The target is a bacterial BolA family transcriptional regulator: MAVSLQFVKECIEKSLPGSQVSVRDLVGDGDHLEALVVSEAFEGKGLLEQHKMVFNALGETMKADLHALKLKTYSPSQWEKTKQS

The starting design is a 94-residue minibinder: SKSIKELQNEAEELINEMAAQPSSFARQQAALQRDLLKAQRAMPSARLKRNAAENMLNLATIPEVMREFRGKSRTIRRIMRRMIRVIREMIRVL

Predicted starting complex, target first:
Amino acid sequence: MAVSLQFVKECIEKSLPGSQVSVRDLVGDGDHLEALVVSEAFEGKGLLEQHKMVFNALGETMKADLHALKLKTYSPSQWEKTKQS
Amino acid sequence: SKSIKELQNEAEELINEMAAQPSSFARQQAALQRDLLKAQRAMPSARLKRNAAENMLNLATIPEVMREFRGKSRTIRRIMRRMIRVIREMIRVL
Repeated sequence: MAVSLQFVKECIEKSLPGSQVSVRDLVGDGDHLEALVVSEAFEGKGLLEQHKMVFNALGETMKADLHALKLKTYSPSQWEKTKQS
Repeated sequence: SKSIKELQNEAEELINEMAAQPSSFARQQAALQRDLLKAQRAMPSARLKRNAAENMLNLATIPEVMREFRGKSRTIRRIMRRMIRVIREMIRVL
């Protein structure tokens, strides 16, 4: 069963309410995805904890049909800093 | 060359070595890698195991993670390099 980009996005949003989530298909095969997640829940959290929170949000998806997922995670403060370049 | 099972066992040993290090950052990496390895072992196909290995590699090679490990002890850096090598080999054989 192929997991849609929207399904991945909604799983993350459901577990991390109010987060900005963008999911794209890196190579067009539906199997190599990238998720960008900006969430207030990440404030004060180190990068590895931020990634853990996303993997936890996807737990059922990972148990059923694991996709390759590259993560980019930011707190709102961290995200604001990326705009200063 | 090594089988996927042998590579998984090598990765588990390296994860355990990393988990034993005095650095909390190293222990956090190890804990996440252990979760990903557990998921990989449960996957029913080579394609799904390869995808799991790609997730393990992505987690180990995030630029911010790599910068943190450059500042760690020689022992921690060596474990990390060996882990990355094993994970890359998983991707190659799957």

The target site spans helix residues L47, L48, H51, K52, F55 and L66, strand residues H32 and A68 to L71, and loop residues D31, G59 and H67. Initially, binder helix 2 lies against target L48 and K52, while helix 3 makes polar contacts with the strands and neighboring loops. All structures and binding effects here are computed from modelled complexes, not measured. Each candidate alters the parent, meaning the best design so far.

## Candidate 1

A39→K in helix 2 sharply lowers predicted affinity. The alanine has no consistent target partner and the variant cannot be placed reliably, so contacts do not explain the loss.

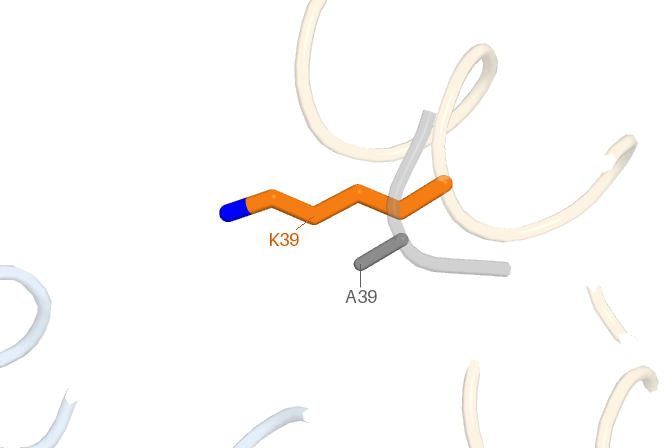
A39→K, with the old side chain gray and the new orange; target residues, blue elsewhere, are too distant to draw. In every panel, a dashed line is a polar contact in that particular model; the text counts only contacts that most of the models share.

## Candidate 2

With M43→R in a binder loop, computed binding goes far down. Methionine grazes target K63 and L66, and the variant has no dependable pose. A positive charge near target K63 may be unfavorable.

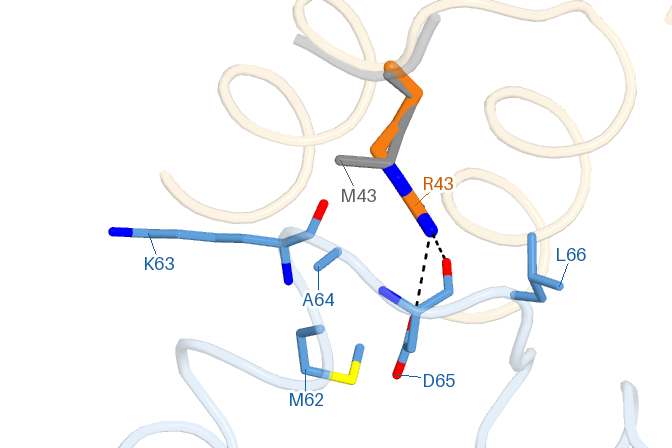
M43→R beside target M62 to L66.

## Candidate 3

N55→D in helix 3 greatly weakens the modelled interaction. Asparagine hydrogen-bonds to the backbone of target H67 and L69. Aspartate cannot donate such bonds, which may explain why the variant's placement is uncertain.

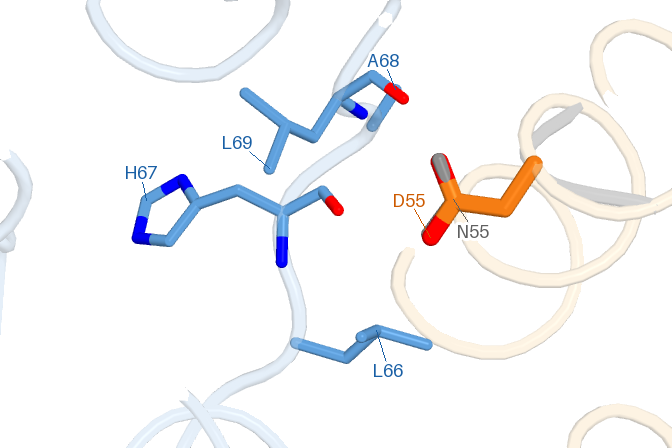
N55→D, overlaid on the parent's pose, with target L66 to L69.

## Candidate 4

Predicted binding is much reduced by R47→P in helix 3, and no reliable complex emerges. Proline cannot reproduce arginine's salt bridges to target D31 and D65, and might also disturb the helix.

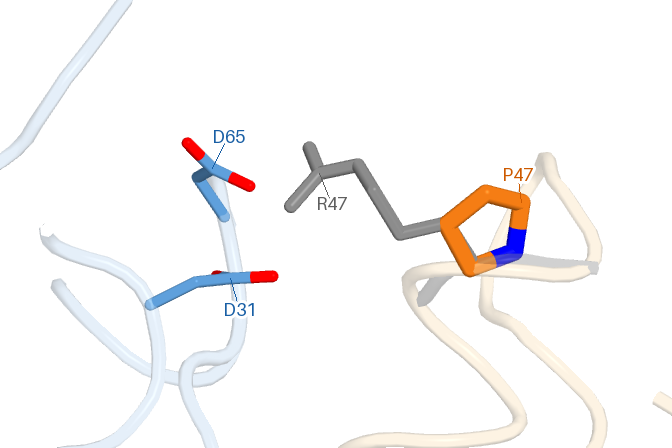
R47→P, overlaid on the parent's pose, with target D31 and D65.

## Candidate 5

A39→K, N55→T and the loop change I62→D together increase predicted affinity greatly, and this becomes the parent. K39 forms a salt bridge with target D65. T55 keeps the backbone bonds to target H67 and L69 and adds packing against target F55, a dual role suited to its hydroxyl and methyl groups. D62 largely gives up isoleucine's contact with target H51, where binder L59 now packs, and binder N58 gains a bond to the target L69 backbone.

No single change can take the credit. A39→K is unfavorable alone, so its context evidently matters.

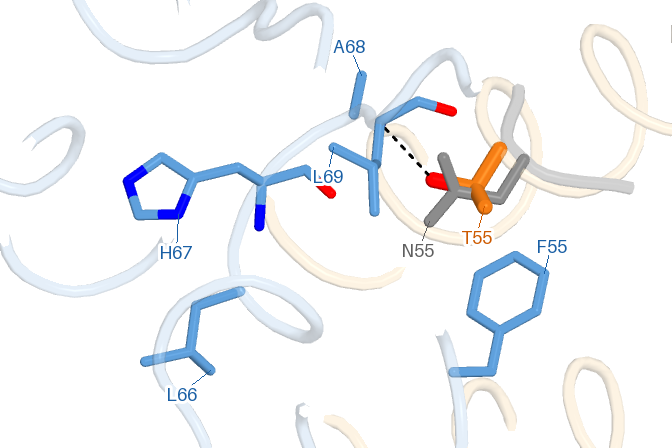
N55→T with target F55 and L66 to L69.

## Candidate 6

Combining K39→I, R47→E and V65→L (helix 4) makes predicted affinity far lower, with no trustworthy pose. Binder V65 is peripheral, so likelier causes are removing the charges that pair with target D65 and D31, and placing an acid near the latter.

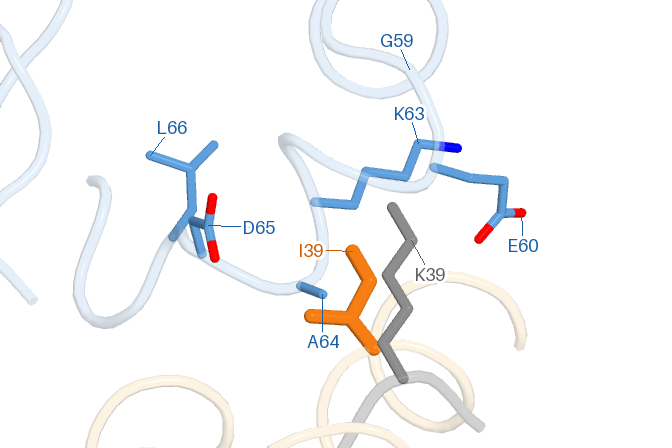
K39→I near target G59, E60 and K63 to L66.

## Candidate 7

Computed binding goes down with F25→M in helix 2. The ring rests against target L48, whereas methionine only brushes it, suggesting a loss of hydrophobic coverage.

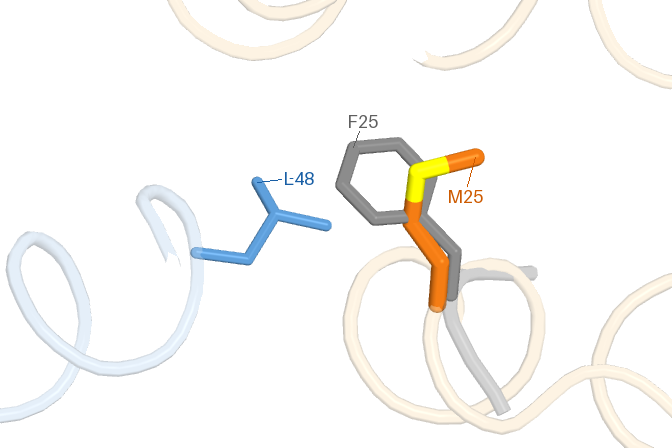
F25→M beside target L48.

## Candidate 8

L48→S, N51→K and N58→Y, all in binder helix 3, make the modelled interaction much weaker. In the parent, the leucine packs against target L66, N51 hydrogen-bonds to target D31 and the L66 backbone, and N58 to the target L69 backbone. Disrupting these together may be why no convincing pose appears.

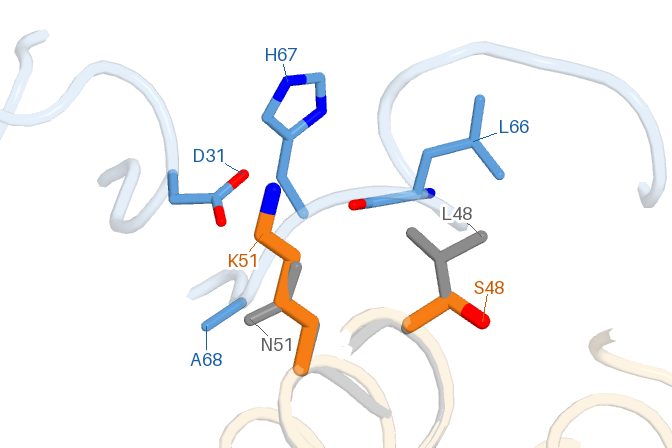
N51→K and L48→S, overlaid on the parent's pose, with target D31 and L66 to A68.

## Candidate 9

Predicted affinity decreases steeply with R47→F, T55→K and E64→K, and the binder's position becomes uncertain. Phenylalanine cannot form the salt bridge to target D31, and lysine is probably too long for threonine's place against the target backbone. Binder E64, in helix 4, only skims target L47.

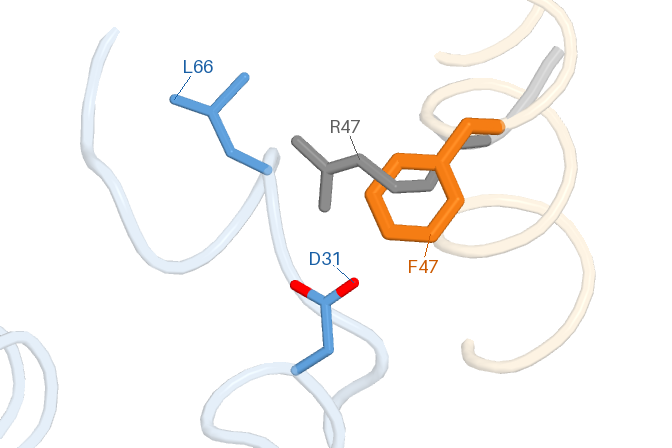
R47→F, overlaid on the parent's pose, with target D31 and L66.

## Candidate 10

Q28→L in helix 2, with E54→K and L59→F in helix 3, strongly reduces predicted binding. The first two keep their partners, but F59 shifts from target H51 to L71. Binder L32 loses target L48 and binder T55 loses target F55, although binder L36 and K39 now reach that ring. The bulkier F59 may be rearranging the packing.

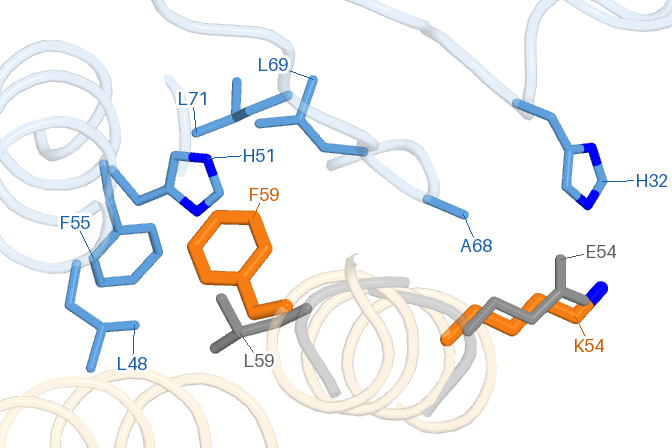
E54→K and L59→F among target H32, H51, F55, A68 and L71.

## Candidate 11

L59→I alone lowers predicted affinity. Packing moves from target H51 to F55. Since the two side chains are equal in size, leucine's shape seems to fit better.

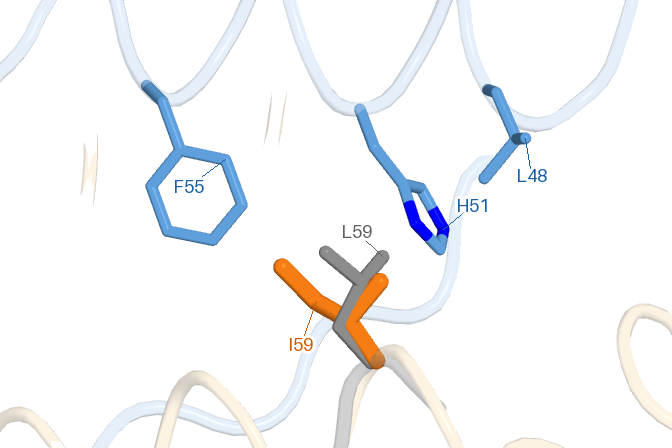
L59→I with target L48, H51 and F55.

## Candidate 12

With Q28→F, E54→D and N58→D, computed binding goes down sharply and the pose is unresolved. The shorter D54 may miss glutamate's hydrogen bond to target H32, while D58 loses the amide that meets the target L69 backbone. F28 could also crowd target L48.

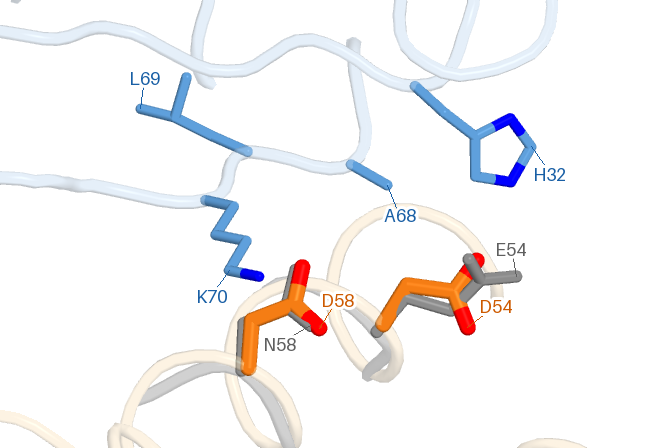
E54→D and N58→D, overlaid on the parent's pose, with target H32 and A68 to K70.

## Candidate 13

Q29→F in helix 2 improves predicted binding and is carried forward into the new parent. Both side chains only graze target L48, but binder L36 gains packing against target F55. The benefit may therefore be indirect, through the seating of helix 2.

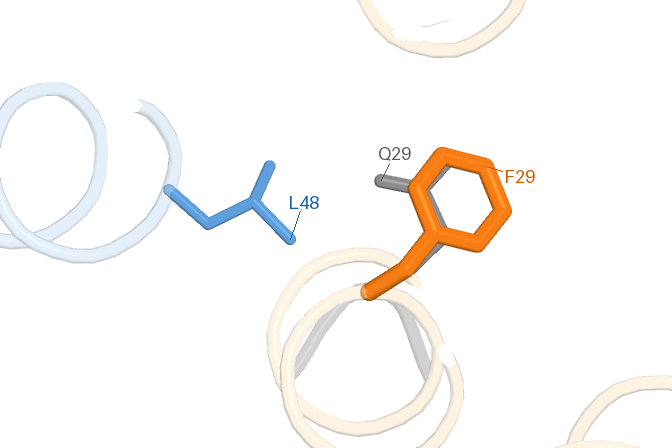
Q29→F beside target L48.

## Candidate 14

Predicted binding is essentially unchanged by L32→V in helix 2, so the parent stays. Valine keeps target K52 and trades target L48 for F55. Binder F29 settles against target L48, and binder K39 bonds to the target F55 backbone, perhaps compensating.

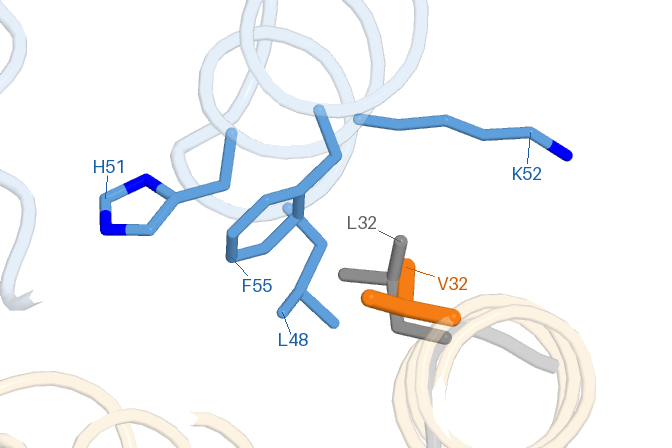
L32→V with target L48, H51, K52 and F55.

## Candidate 15

The modelled interaction gets far weaker with F29→P, L32→F and E54→R, and no reliable arrangement is found. Proline may distort helix 2, phenylalanine may overfill leucine's place against target L48 and K52, and arginine may suit target H32 poorly.

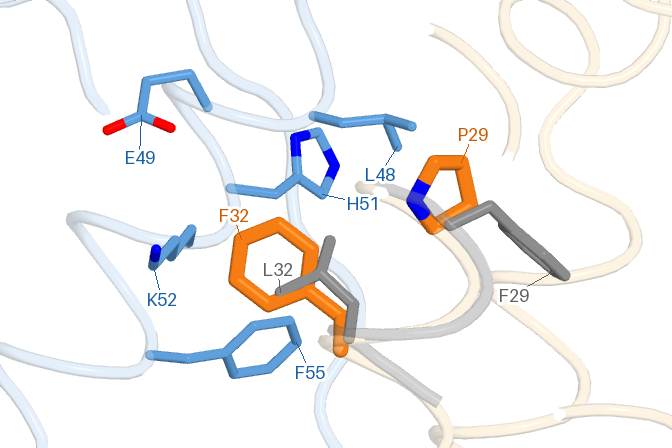
L32→F and F29→P, overlaid on the parent's pose, with target L48, H51, K52 and F55.

## Candidate 16

N51→Y leaves predicted affinity about level and is not retained. Tyrosine still packs against target H67 and A68, but exchanges the bond to the target L66 backbone for bonding and packing with target D31, apparently an even trade.

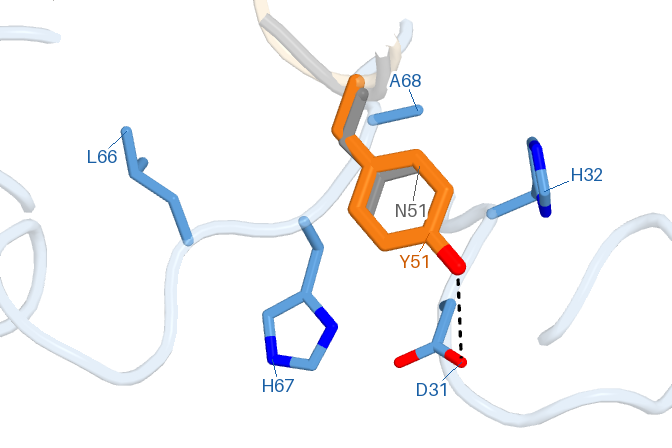
N51→Y with target D31, H32 and L66 to A68.

## Candidate 17

K39→Y, E54→H and T55→V send computed binding far down. H54 loses the hydrogen bond to target H32. V55 packs against target F55, A68 and L69 but lacks the hydroxyl for backbone bonding. K39 has only glancing contacts in this parent, as does its replacement, so the lost hydrogen bonds are the likelier cause.

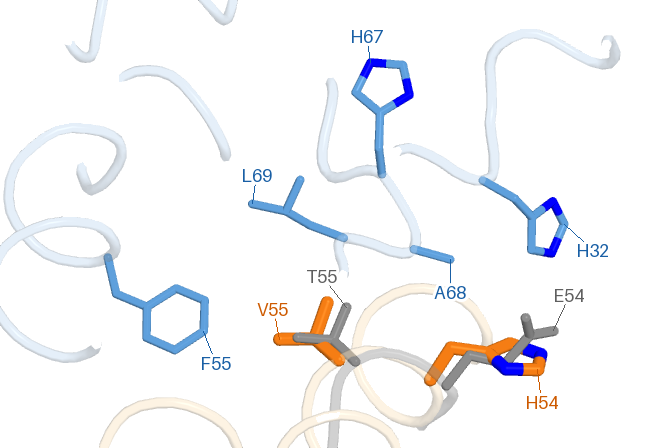
T55→V and E54→H with target H32, F55 and H67 to L69.

## Candidate 18

Predicted affinity is much lower with M43→H, E54→H and N58→D. H43 loosens methionine's packing against target L66. H54 and D58 still touch target H32 and K70, but the hydrogen bonds to target H32 and the L69 backbone disappear. New packing of binder E64 against target L47 apparently cannot compensate.

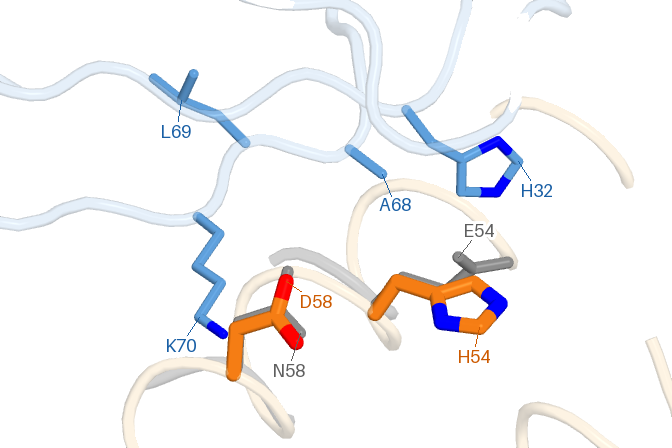
E54→H and N58→D with target H32 and A68 to K70.

## Candidate 19

With F25→W, computed binding holds roughly steady and the parent is kept. Either ring packs against target L48. Binder F29 also gains that contact, and binder V65 and E68 reach target L47, without a clear benefit.

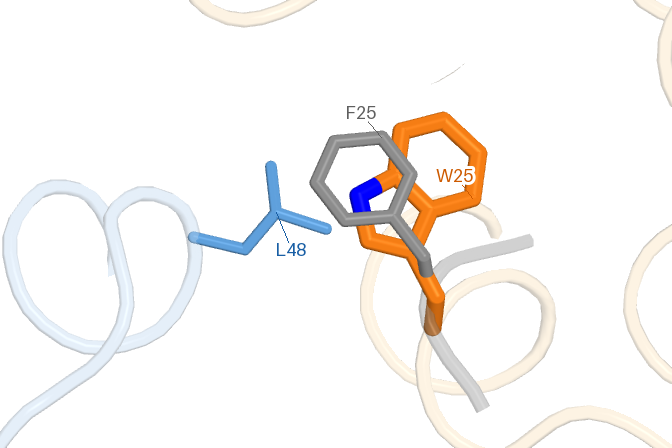
F25→W beside target L48.

## The resulting design

Candidate 13 is the best overall, carrying Q29→F, A39→K, N55→T and I62→D: SKSIKELQNEAEELINEMAAQPSSFARQFAALQRDLLKKQRAMPSARLKRNAAETMLNLATDPEVMREFRGKSRTIRRIMRRMIRVIREMIRVL

Its predicted affinity is far higher than the starting design's, and its interface is modelled with confidence.

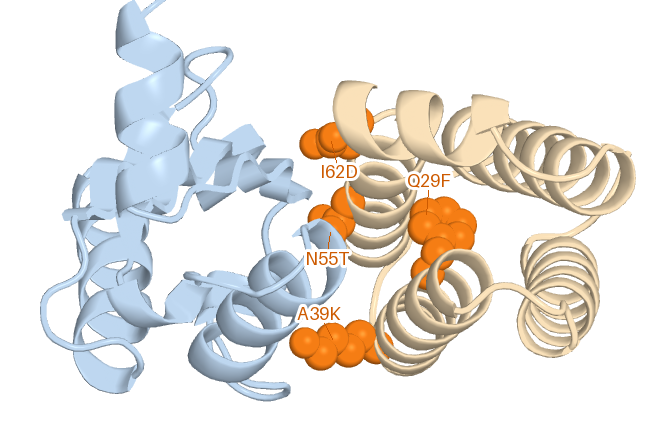
The final complex, with the target pale blue, the binder pale orange and side chains that differ from the start as orange spheres.

## What the target wants

The predictions favor hydrophobic cover over the target's helical residues. An aromatic ring at binder position 25 suits target L48, leucine or valine at 32 suits target K52, and leucine at 59 suits target H51. Binder L36 covers target F55, binder M43 and L48 cover target L66, and phenylalanine at 29 helps despite little direct contact.

Along binder helix 3, they favor specific polar partners: R47 for target D31, E54 for target H32, and T55 and N58 for the target L69 backbone, with T55 also meeting target F55. Position 51 accepts asparagine or tyrosine. Support for E54, T55 and N58 comes from combined changes and is less certain.

The predictions disfavor proline in the contacting helices, arginine at binder position 43, methionine at 25, isoleucine at 59, and charged or purely nonpolar replacements for the side chains that hydrogen-bond to the target's strand backbone.